The target was a polyketide cyclase from Thermodesulfobacteriota.

Target sequence: MSPPRGFSKRLDAAGGHVWRLITDTRSWPHWGPSVRAVDCGDRFIHAGSSGRILTPIGIWVPFSAETFDPGRYWDWRVGGLAATGHRVAPIGPNRCRLTFTVPAWAFGYGLVCRLALNRIDRWLAQAGNRYGG

Starting nanobody, numbered sequentially along its chain: EVQLLESGGGEVQPGGSLRLSCAASGFTFSNYVMSWYRQAPGKQREWVSVINVGGRTNYAESVKGRFTISRDNAKNTLYLQMSSLRAEDTAVYYCARVDFSAGLGMIYSWGQGTLVTVKP

Predicted starting complex, target first:
Amino acid sequence: MSPPRGFSKRLDAAGGHVWRLITDTRSWPHWGPSVRAVDCGDRFIHAGSSGRILTPIGIWVPFSAETFDPGRYWDWRVGGLAATGHRVAPIGPNRCRLTFTVPAWAFGYGLVCRLALNRIDRWLAQAGNRYGG
Amino acid sequence: EVQLLESGGGEVQPGGSLRLSCAASGFTFSNYVMSWYRQAPGKQREWVSVINVGGRTNYAESVKGRFTISRDNAKNTLYLQMSSLRAEDTAVYYCARVDFSAGLGMIYSWGQGTLVTVKP
């Protein structure tokens, strides 16, 4: 039994700002390469949130938040399968580490995780001062 | 080449039972996550159930407690035992091999489907 593989990036943003971004379902299609659209009644996910995502191949697939530790960690199921985990760890007042974990059945998903992390980093660099309200 | 052939569909009264089978060939069946989807007329294809390589299962909320997915790796066959059937379960049921593409994420190989009709 191996621990899940994790892919991390240091971000020049406060942990709380990153947390708000990754839980905001309206943001997912902009940084999540596997998400073209989201149909969810909750804008910001929380414990028990569920909805559907449109995958790149054009199929709507249900999701549900499984583990949800506010401000720190969440993971989900997609199509009934364990999917990515998402952990935010502050490393300074304006810096944090964002980690995505890959489920065992989807080895090789690390490329998608790295792309998502790079997109989030780019997003924060472009829009960080506008979300400061 | 991957071949998935569903069978066991038919007409049934509400509250009845059916067992669907999916015969698989052209790949090492025991190495793959397998799933059932269904599509009612005029609706989008929807997820029903999944079974992973280790035999762990999960179900859509609408079918929990009524449907049971299982696999027989020696016979290369996926099953869906359906009980307490309702009119809203009427659909074409598809066997799916779940796979992964680095460019597209989750991808599927589909069977041709088997029709289940639950009379109103």

All structures and binding effects described here were predicted by computation rather than measured.

The first mutant, I107L in the nanobody's CDR3 loop, was expected to be a weaker binder than the starting design, which remained the baseline. Ile107 had only grazed the target's Ile57, and the leucine version could not be placed reliably on the target. So faint a contact did not explain the loss.

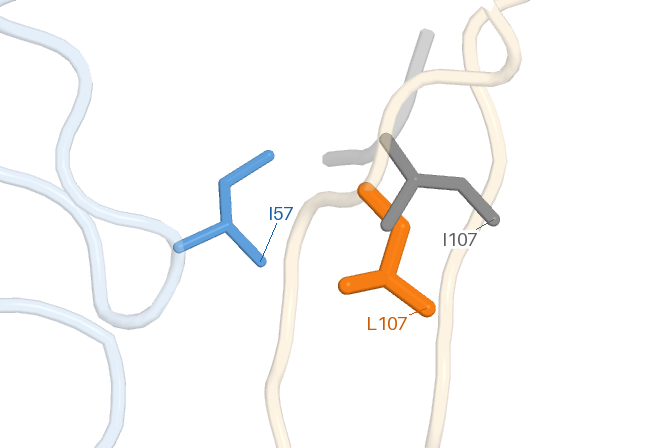
I107L beside target Ile57, with the old side chain in gray, the new one in orange and the target in blue. The close-ups each come from a single predicted structure, whose polar contacts are dashed; some don't hold up in repeat predictions, and the text doesn't count them.

Combining N31L, L104F and M106L made the modelled interface deteriorate. Position 31, in CDR1, had no stable contact before or after. In CDR3, Leu104 had rested against target Ile57, whereas Phe104 only brushed Pro56, and Leu106 kept methionine's contact with target Trp105 but lost Val78. Thinner packing may have outweighed a new contact between the binder's Ala102 and target Leu111, though no single mutation could be blamed.

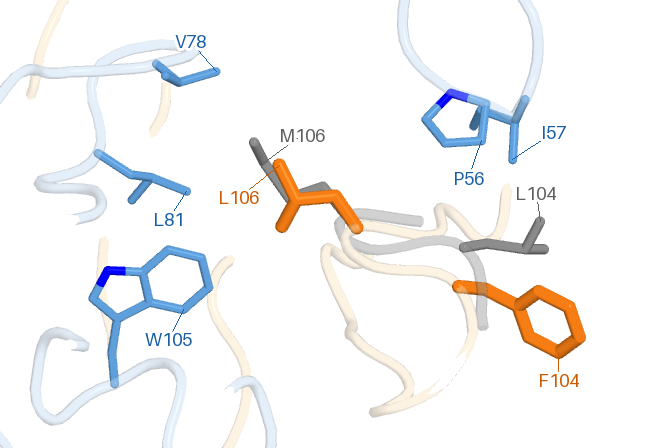
M106L and L104F with target Pro56, Ile57, Val78, Leu81 and Trp105.

Y108I, in CDR3, was expected to hurt binding badly. Tyr108 had lain against the target's Ile57 and Ile59, and without it no dependable binding arrangement emerged. Isoleucine is hydrophobic too, but its short, branched shape probably could not cover both residues as a flat ring did.

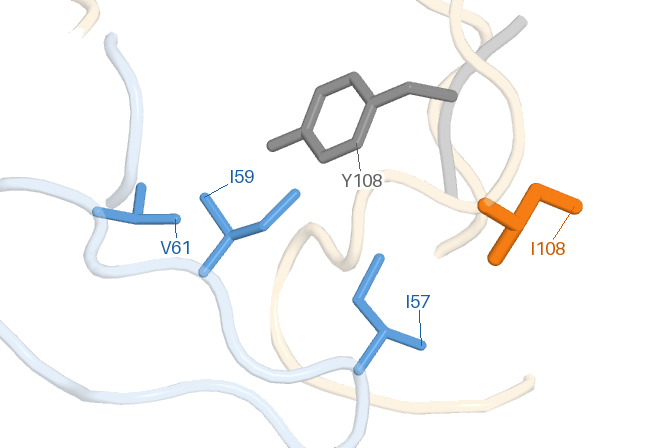
Y108I near target Ile57, Ile59 and Val61.

With N58L in CDR2, the modelled interface deteriorated sharply. Asn58 had nestled against target Gly80 and hydrogen-bonded to its backbone. Leucine's side chain cannot make that bond, a plausible reason why the mutant's placement became uncertain.

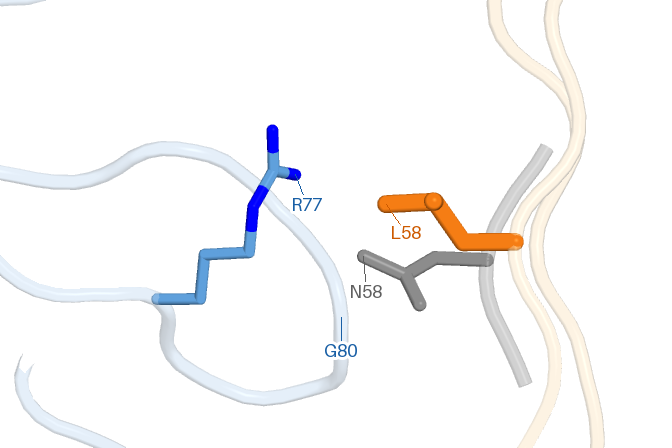
N58L beside target Arg77 and Gly80.

N58Y, at the same position, was expected to weaken binding, though less severely, and gave no trustworthy complex either. Tyrosine can form hydrogen bonds, but its hydroxyl sits much farther out than asparagine's amide, perhaps too far to meet the backbone of target Gly80.

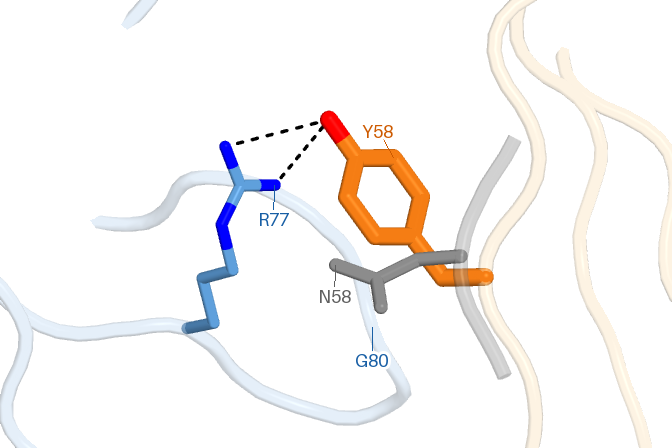
N58Y beside target Arg77 and Gly80.

The M106P mutant was expected to be a far weaker binder. Met106 had reached the target's Val78 and Trp105, while the proline version found no convincing fit. Proline both shortens the side chain and constrains the backbone, so it may have cost packing and distorted CDR3 at once.

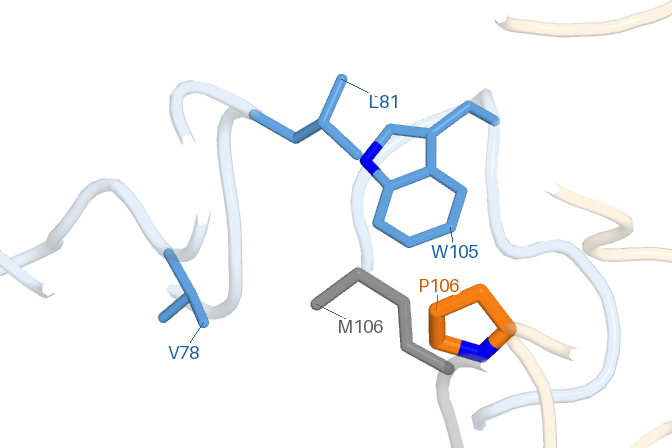
M106P laid onto the baseline's pose, with target Val78, Leu81 and Trp105.

Together, V33I, N58H and L104W were expected to hurt. The original residues had touched target Leu81, Gly80 and Ile57 respectively, and their larger replacements left the complex too uncertain to read. Losing the binder's Asn58 hydrogen bond would fit the earlier results, but crowding at either other site could also have contributed.

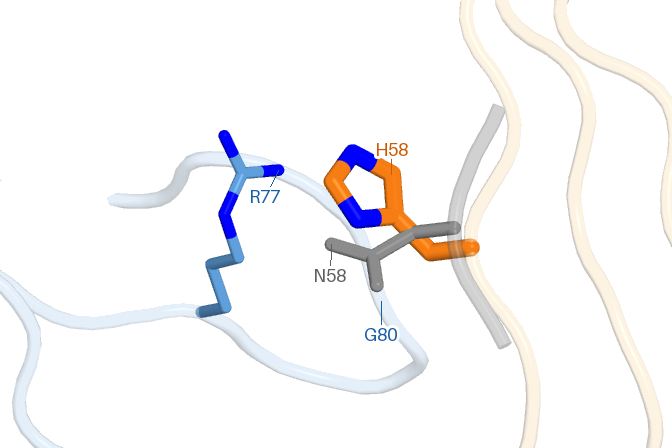
N58H with target Arg77 and Gly80.

M106I left the modelled interface about as good as before and was not carried forward. Isoleucine held on to target Trp105 while giving up Val78, which suggested that reaching Val78 was dispensable if a suitable hydrophobic side chain still met the tryptophan.

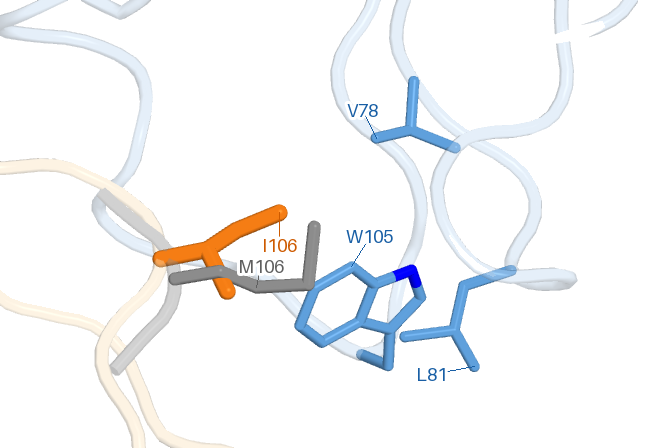
M106I among target Val78, Leu81 and Trp105.

F100L, in CDR3, was expected to make little difference, so the baseline stayed put. Phe100 had leaned on target Gly108 and Tyr109, and leucine kept Tyr109 while trading Gly108 for Ala106. The binder's Ala102 and Ile107 also settled against target Leu111 and Ile57 respectively, without a net benefit. An aromatic ring seemed unnecessary at position 100.

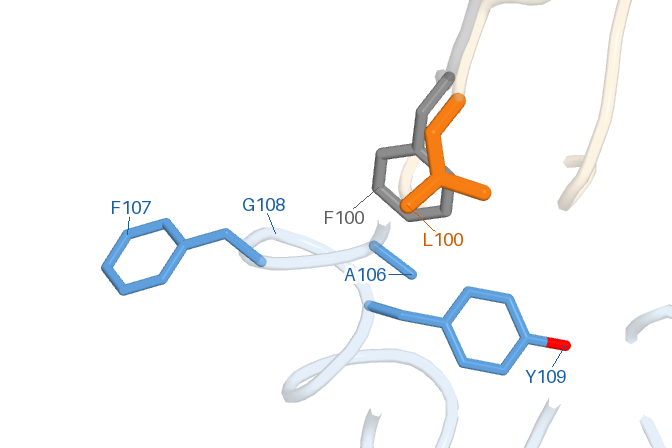
F100L with target Ala106, Phe107, Gly108 and Tyr109.

The combination of V50T, A102L and M106Y was expected to be a much weaker binder. Val50, in CDR2, had sat against target Gly80 and Leu81, Ala102 had skimmed target Leu111 and Val112, and Met106 had met target Val78 and Trp105. Added polarity at 50 or added bulk in CDR3 could have been responsible, but with no reliable structure and simultaneous mutations, the cause stayed open.

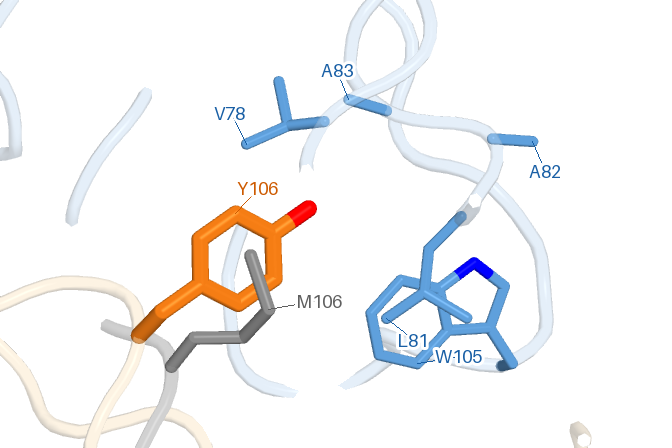
M106Y with target Val78, Leu81, Ala82, Ala83 and Trp105.

With Y108F, the modelled interface improved, and this mutant became the baseline. Phenylalanine preserved the ring's contacts with target Ile57 and Ile59. Nearby, the binder's Met106 gained target Val61, and its Ile107 closed in on target Ile57. Removing the hydroxyl probably suited this greasy patch, since a polar group is costly to bury without a partner. Set beside Y108I, the result pointed to the ring as the useful part of tyrosine.

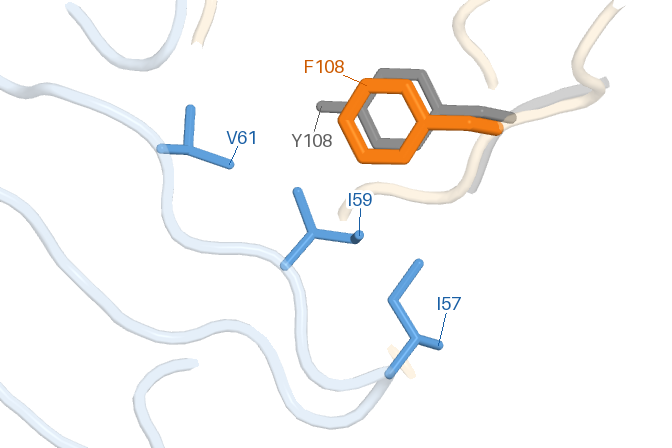
Y108F near target Ile57, Ile59 and Val61.

On that background, V33L in CDR1 was expected to hurt severely. Val33 had been in contact with target Leu81, and the leucine mutant could not be positioned with any certainty. Leucine is longer and branches farther from the backbone, so it may have overfilled a tight spot.

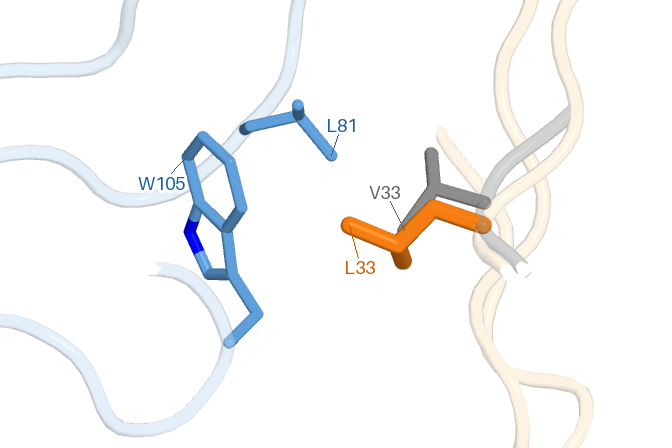
V33L beside target Leu81 and Trp105.

Under N31I, V33F and M106L, the modelled interface deteriorated greatly, leaving no credible complex. Asn31 had lacked a steady partner, while Val33 had touched target Leu81 and Met106 had spanned target Val61, Val78 and Trp105. Extra bulk at position 33 was again a suspect, although this combination could not isolate it.

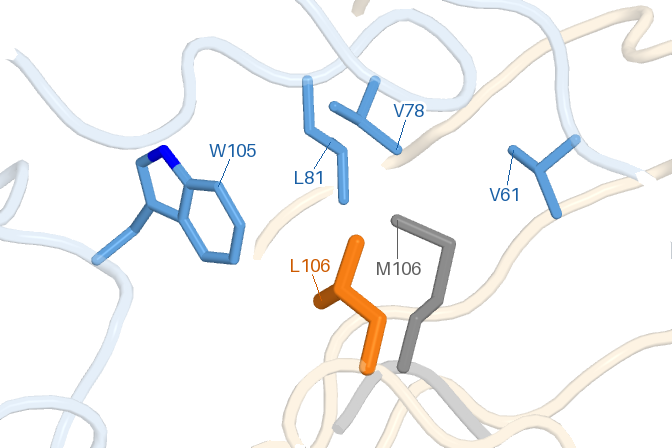
M106L among target Val61, Val78, Leu81 and Trp105.

The mutant carrying V33P, N52D and L104Y was expected to be a stronger binder, and all three mutations joined Y108F in the baseline. Pro33 kept valine's contact with target Leu81 and added Trp105. In CDR2, Asp52 lightly touched target Leu81 where asparagine had made no lasting contact, and Tyr104 lay against target Ile57 as leucine had. The binder's Val98 now engaged both Leu81 and Trp105 on the target. Compact proline may have let this cluster close more snugly, but the credit belonged to the set.

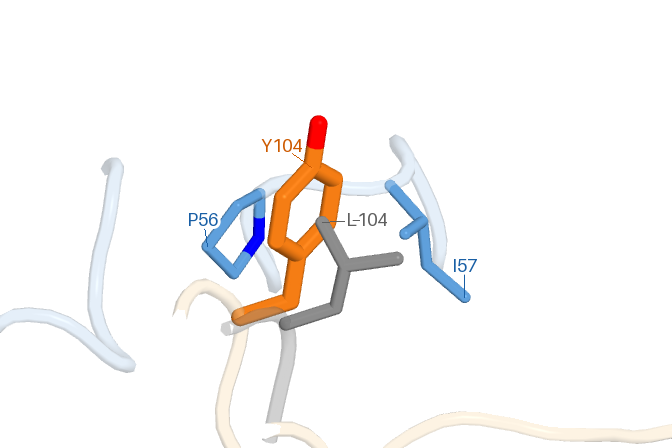
L104Y beside target Pro56 and Ile57.

F100I was expected to help and was kept. In the baseline, Phe100 had contacted target Ala106 and Tyr109; isoleucine retained both and added Trp105 and Gly108. Branching close to the backbone may have fitted this junction of loop and helix better than a broad ring. Leucine had been neutral here, though on an earlier baseline, so shape was not necessarily the only difference.

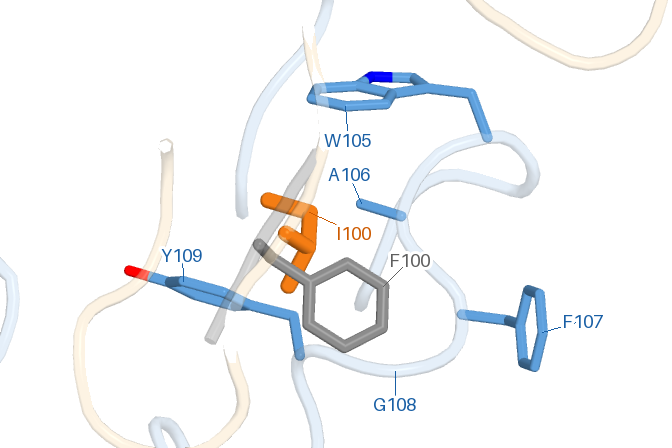
F100I with target Trp105, Ala106, Phe107, Gly108 and Tyr109.

The best design carried V33P, N52D, F100I, L104Y and Y108F, and was expected to be a far stronger binder than the starting nanobody, with a confidently modelled interface.

Final sequence: EVQLLESGGGEVQPGGSLRLSCAASGFTFSNYPMSWYRQAPGKQREWVSVIDVGGRTNYAESVKGRFTISRDNAKNTLYLQMSSLRAEDTAVYYCARVDISAGYGMIFSWGQGTLVTVKP

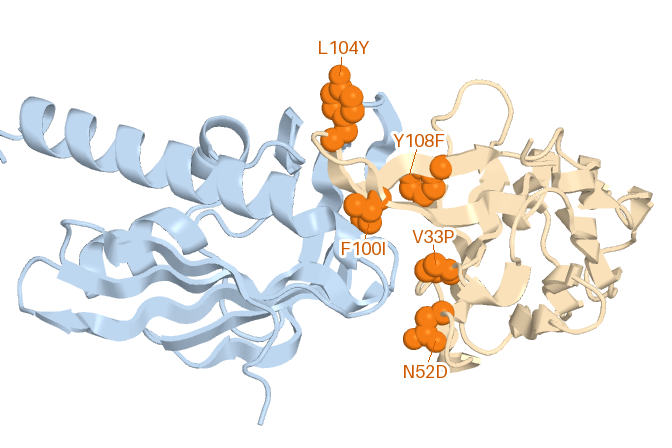
The final complex, with the target in pale blue, the binder in pale orange and side chains that differ from the start as orange spheres.

Overall, the predictions favored closely fitted hydrophobic side chains. The target's Ile57, Ile59 and Val61 suited a plain aromatic ring at binder position 108, flanked by Ile107 and Trp110, while Tyr104 ended up against target Pro56. Around target Leu81 and Trp105, the favored binder offered compact Pro33, Val50, Val98 and Ile100, plus methionine at 106, where isoleucine was tolerated.

Polar anchors completed the modelled site: the binder's Asn58 and framework Trp47 hydrogen-bonded to the target backbone at Gly80 and Gly79 respectively, and its framework Gln44 bonded to target Arg52. Of these, only Asn58 was varied, and every mutant replacing it fared worse. The predictions also argued against enlarging position 33, putting proline at 106 or leucine at 107, and giving up the ring at 108.